Nanobody substitutions against an IS30-family transposase

The target is a transposase of the IS30 family, an enzyme class that moves insertion sequences within DNA; the stretch used here may be a single domain of it. The poses are modelled and every effect below rests on how a structure prediction model rates the interface, so nothing here is a measurement. Residues are numbered sequentially along each chain shown.

Target sequence: MNKFFDLDNRKKLQFLLSDGFSLTIIQKKLNITRSILYTELKRGLTAEEYQNRQYVKYSPVKAIVSEIKKYVGEDSWDVVKEACYEKRDL

The binder is a nanobody, a single antibody domain that meets its target mainly through three loops, CDR1, CDR2 and CDR3.

Starting design: QVQLVETGGGLVQAGGSLRLSCATSGFTFIILLAGWYRQAPGKERELVASIAIGGKTNYADSVKGRFTISRDNAKNTISLEMNSLKPDDTAVYYCNIIYVRRGVRENWGQGTQVTVSS

In the starting pose, CDR1 and CDR2 lie against a largely greasy helical surface of the target. Binder I30 meets target A83, C84 and K87, L32 meets I68, V72 and V80, and I53 in CDR2 meets V72, V79 and V80. CDR3 covers the other side of the site. There I98 touches Y71, V100 touches I68, and V104 sits against E67, I68 and Y71. R102 contacts L7, shares a backbone-to-backbone hydrogen bond with it, and forms a salt bridge with D8. R105 lies near D6 and E106 near M1. This design is the first incumbent, and each variant is compared with the incumbent of its moment.

1. The first variant carries R102S, in CDR3. Predicted binding is reduced, and the incumbent stays. R102 holds target L7 through side-chain contact and a backbone hydrogen bond, and pairs with D8 through its charge. The model gives S102 no settled position. A likely reason is that serine, short and uncharged, cannot replace the salt bridge to D8.

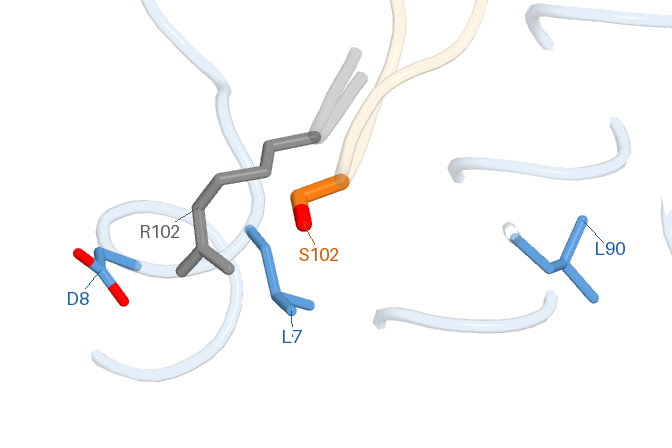
R102S near target L7, D8 and L90, with the old side chain in gray, the new one in orange and the target's residues in blue. Throughout, dashed lines are the polar contacts of just the one model drawn; the text counts only contacts that most of the models share.

2. R102F places an aromatic ring at the same CDR3 position. The variant ranks lower than the incumbent, which is kept. The arginine's contacts with target L7 and its salt bridge with D8 are again what is at stake, and F102 has no reliable placement. Phenylalanine is large and greasy, which might have suited L7, but it has no charge to offer D8, and that probably counts against it.

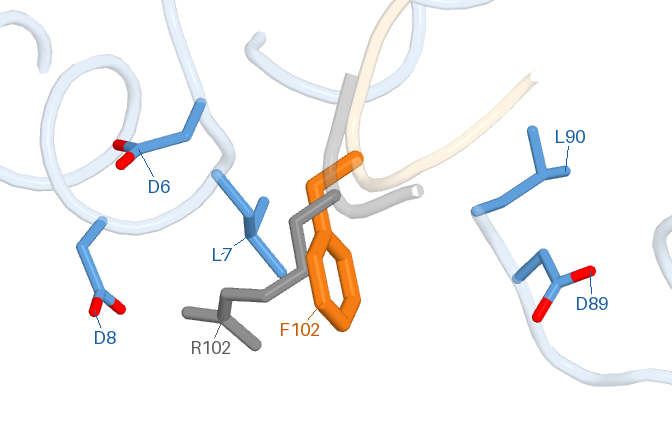
R102F beside target D6, L7, D8, D89 and L90.

3. Two CDR3 substitutions come together here, R102Y and R105Y. The pair is predicted to be strongly damaging, so neither is carried forward. Before the change, R102 binds target L7 and D8 while R105 lies against D6; afterwards neither tyrosine is placed with confidence. Both edits remove a positive charge close to an acidic target residue, a plausible cause, though the pair cannot show how much each contributes.

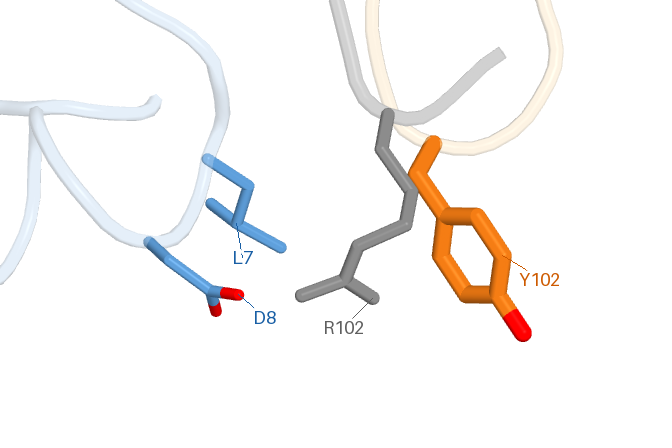
R102Y, laid onto the earlier design's pose, with target L7 and D8.

4. L32V trims a CDR1 side chain that faces the target's helices. The variant ranks higher and becomes the incumbent, so V32 is carried forward. L32 touches target I68, V72 and V80, whereas V32 keeps only I68. Elsewhere, binder I53 loses V80 and V104 loses Y71. The contacts do not explain the gain, since the list gets shorter; valine is simply smaller and still greasy, which remains compatible with I68.

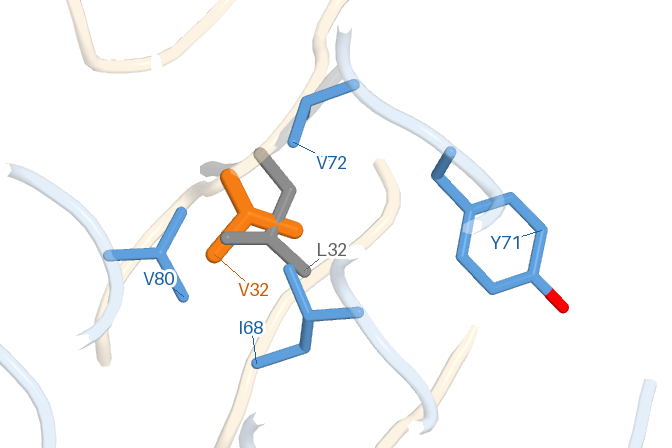
L32V facing target I68, Y71, V72 and V80.

5. G103K puts a long, charged side chain in CDR3 next to R102. By the model, this variant is far less likely to bind, and the incumbent remains. G103 makes only light contact with target L7, I64 and L90, and K103 has no dependable position. The glycine's neighbors are all greasy, so a bulky positive charge is probably a poor fit among them.

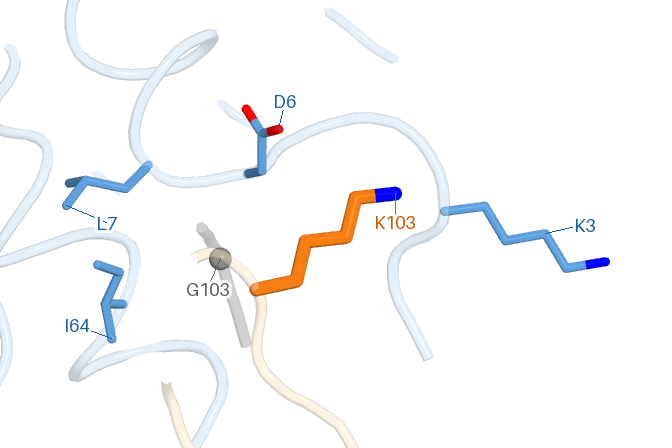
G103K near target K3, D6, L7 and I64.

6. I30A shortens a CDR1 side chain at the edge of the helical surface. The substitution is expected to hurt binding, and I30 stays. In the incumbent, I30 lies against target A83 and K87; A30 keeps no more than a light touch on A83. The likely cost is lost greasy surface, because alanine is too small to cover what isoleucine covers.

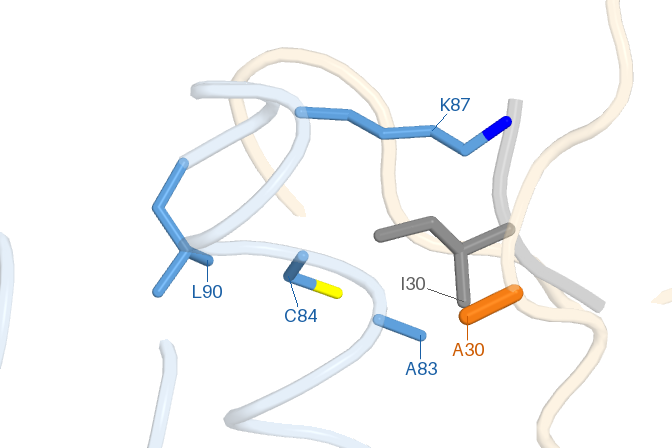
I30A with target A83, C84, K87 and L90.

7. I53P in CDR2 is combined with R102L in CDR3. Predicted binding falls sharply, and both edits are dropped. I53 had rested against target V79, and R102 had held L7 and D8; neither P53 nor L102 is placed with confidence. Leucine lacks the charge that pairs with D8, which probably contributes, but the share due to the proline cannot be separated.

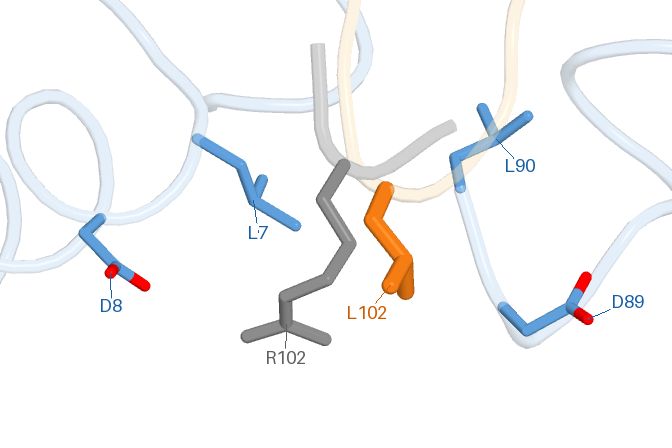
R102L beside target L7, D8, D89 and L90.

8. A52D introduces an acidic side chain in CDR2. The substitution is predicted to be advantageous, and D52 joins V32 in the new incumbent. A52 only touches target V72. D52 keeps that contact and adds side-chain hydrogen bonds to the backbone of G73 and to S76, while the backbone of binder G54 also bonds to S76. The gain plausibly comes from giving polar target groups a polar partner.

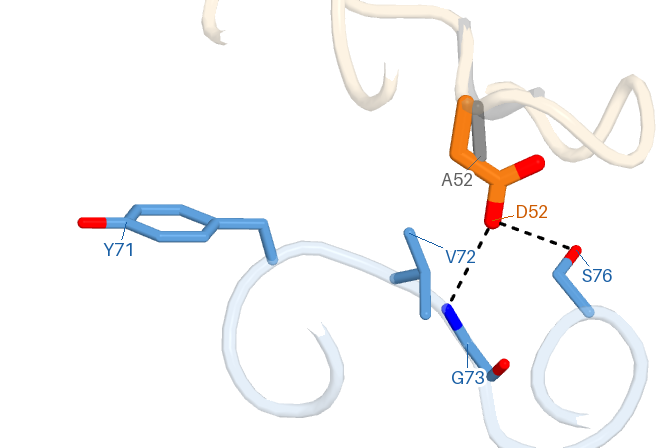
A52D with target Y71, V72, G73 and S76.

9. V32F enlarges the CDR1 residue that now faces I68. Predicted binding is essentially unchanged, and V32 is kept. V32 touches target I68 alone, while F32 reaches I68, V80, A83 and C84. The ring is greasy like its surroundings, so it is plausibly tolerated, yet the broader contact brings no predicted benefit.

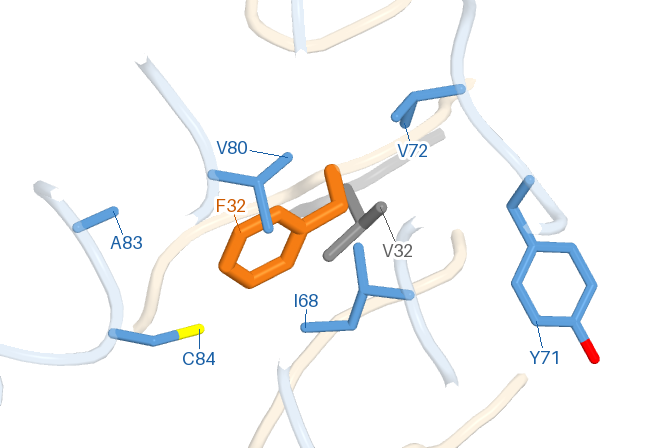
V32F facing target I68, Y71, V72, V80, A83 and C84.

10. V100L adds a little bulk in CDR3. The model rates the variant about level with the incumbent, which stays in place. V100 meets target I64, I68 and L90; L100 keeps I68 only, and binder E106 gains contact with M1. Swapping one greasy side chain for another of similar size is a mild change, which may be why little moves.

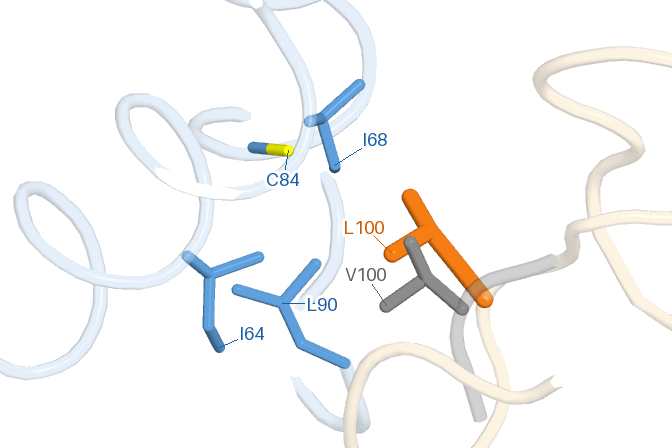
V100L with target I64, I68, C84 and L90.

11. I98M and R102M are made together in CDR3. The pair is less likely to bind, by the model, and the incumbent holds. M98 touches target M1 and Y71 just as I98 did. M102 keeps its contact with L7 and a backbone hydrogen bond with L90, but loses the backbone bond with L7 and the salt bridge with D8. E106 gains M1, while L33 loses Y71 and V100 loses I64. The lost charge pairing is a reasonable suspect, though the two edits are not separated.

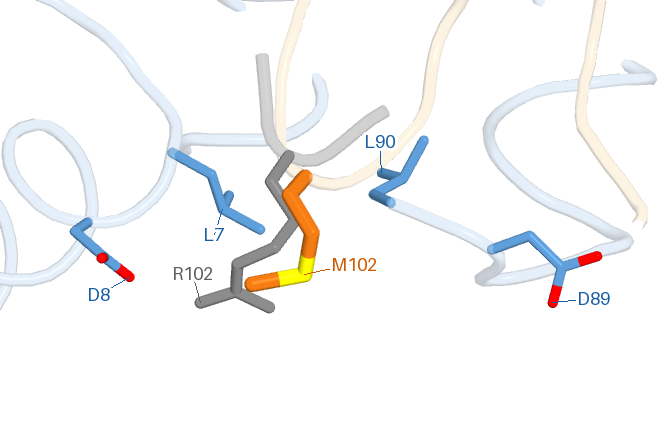
R102M near target L7, D8, D89 and L90.

12. I53Y in CDR2 comes with R101E in CDR3. Predicted binding is improved, and both edits enter the incumbent alongside V32 and D52. I53 touches target V79; Y53 reaches V79, V80 and A83. R101 had only a slight contact with L90, and E101 has no steady one. The backbone of T28 gains a hydrogen bond to K87, while the G54 bond to S76 and the V100 contact with I68 disappear. The larger aromatic side chain probably helps by covering more greasy surface, but credit cannot be divided between the edits.

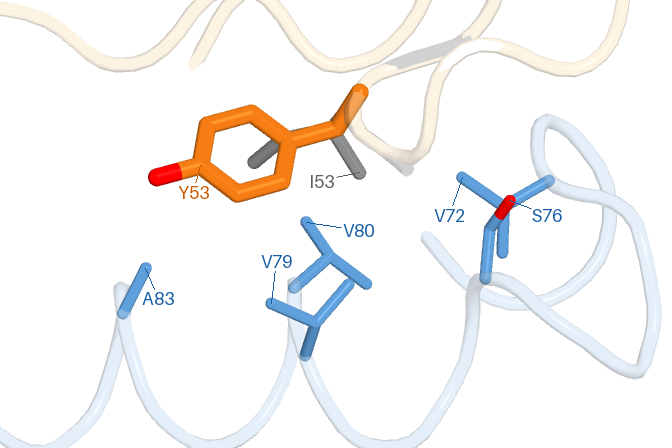
I53Y with target V72, S76, V79, V80 and A83.

13. V32Y brings a tyrosine to CDR1, now with Y53 nearby in the design. The substitution is predicted to be severely damaging, and V32 remains. V32 touches target I68, whereas Y32 touches I68, V80 and C84. V100 gains I68, but I30 loses C84 and V104 loses I68. Wider contact at position 32 does not bring better predicted binding; the tyrosine's bulk may disturb its neighbors.

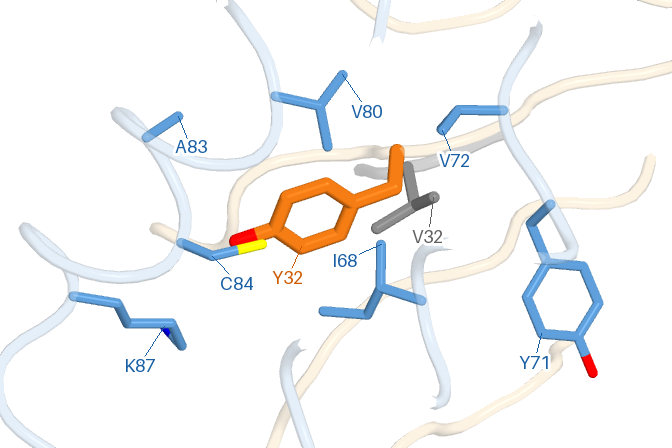
V32Y facing target I68, Y71, V72, V80, A83, C84 and K87.

14. V32F returns, this time against the incumbent carrying Y53 and E101. It ranks far lower here, and V32 stays. F32 reaches target I68, V80 and C84, the G54 backbone regains its hydrogen bond to S76, and V100 regains I68, while I30 loses C84. These contacts do not account for so large a drop. One possibility is that two big aromatic residues, F32 and Y53, compete for space near V80.

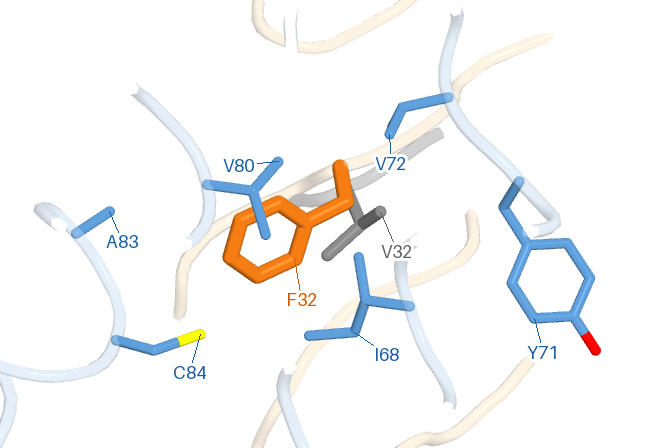
V32F in the later design, with target I68, Y71, V72, V80, A83 and C84.

15. V32T in CDR1 and Y53F in CDR2 are tried together. The pair is expected to hurt binding badly, and the incumbent is unchanged. T32 still touches target I68, and F53 still touches V79, V80 and A83, so the contacts offer no explanation. Threonine places a polar group by a greasy residue and phenylalanine gives up tyrosine's hydroxyl; either could matter, and the pair does not say which.

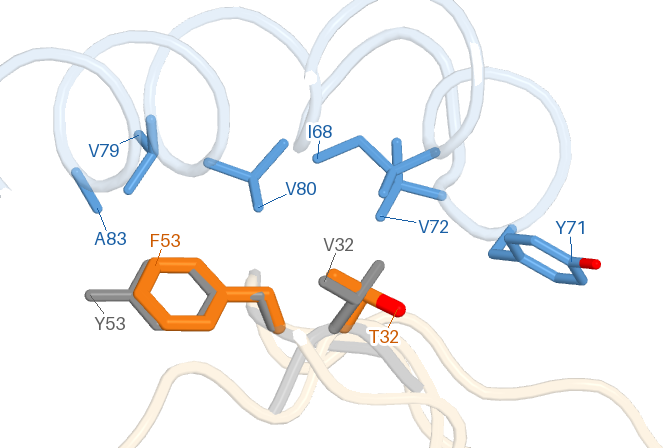
V32T and Y53F with target I68, Y71, V72, V79, V80 and A83.

16. V100L is tested again in the later design. As before, it is predicted to be tolerated with no real change, and V100 is kept. V100 touches target L90, while L100 turns to I64 and I68. All three are greasy, so either side chain plausibly finds suitable company.

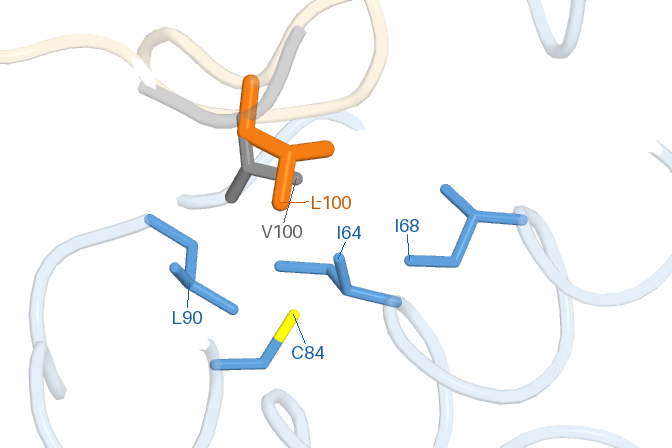
V100L in the later design, with target I64, I68, C84 and L90.

17. R105I replaces a charged CDR3 residue with a greasy one. Predicted binding is reduced, and R105 stays. R105 has only a faint contact with target M1, and I105 has no lasting one. So small a difference explains little; the lost positive charge may matter, but the contacts do not show it.

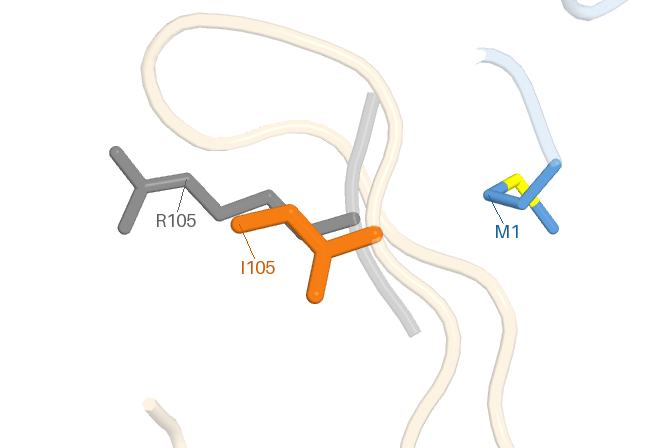
R105I near target M1.

The best design is therefore the incumbent from the twelfth variant, carrying L32V, A52D, I53Y and R101E. Its predicted binding is much improved over the starting design, and its modelled interface is confident.

Final design: QVQLVETGGGLVQAGGSLRLSCATSGFTFIIVLAGWYRQAPGKERELVASIDYGGKTNYADSVKGRFTISRDNAKNTISLEMNSLKPDDTAVYYCNIIYVERGVRENWGQGTQVTVSS

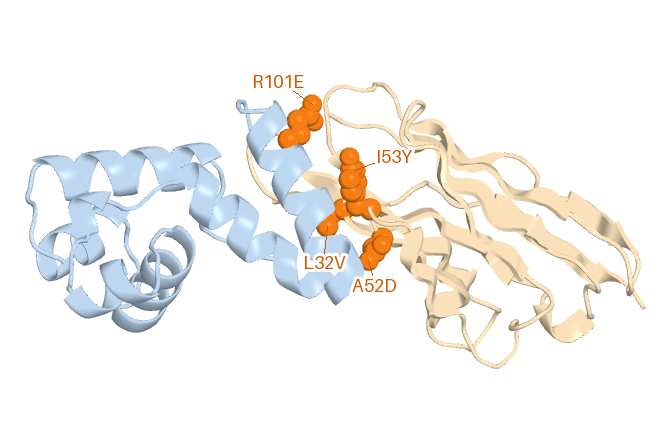
The whole final complex, with the target in pale blue, the binder in pale orange and the side chains that differ from the start as orange spheres.

What this target wants from a binder, as far as the predictions go, is a greasy surface with a few well-placed polar and charged groups. At position 102 they favor arginine, which meets L7 and pairs with D8; every replacement tried there ranks lower, though some came with a second edit. G103 is best left small. At position 52, aspartate is favored for its hydrogen bonds to G73 and S76.

Against the helical surface, the predictions favor isoleucine over alanine at 30 and a compact, greasy valine at 32. Aromatic residues at 32 are best avoided once Y53 is present, even though they touch more of the target. Tyrosine at 53 looks favorable beside V79, V80 and A83, but it arrived with R101E, so its own share is unproven. Position 100 accepts valine or leucine, and arginine is preferred to isoleucine at 105. The broader lesson is that more contact does not by itself mean better predicted binding: size, charge and neighboring side chains have to suit the site together.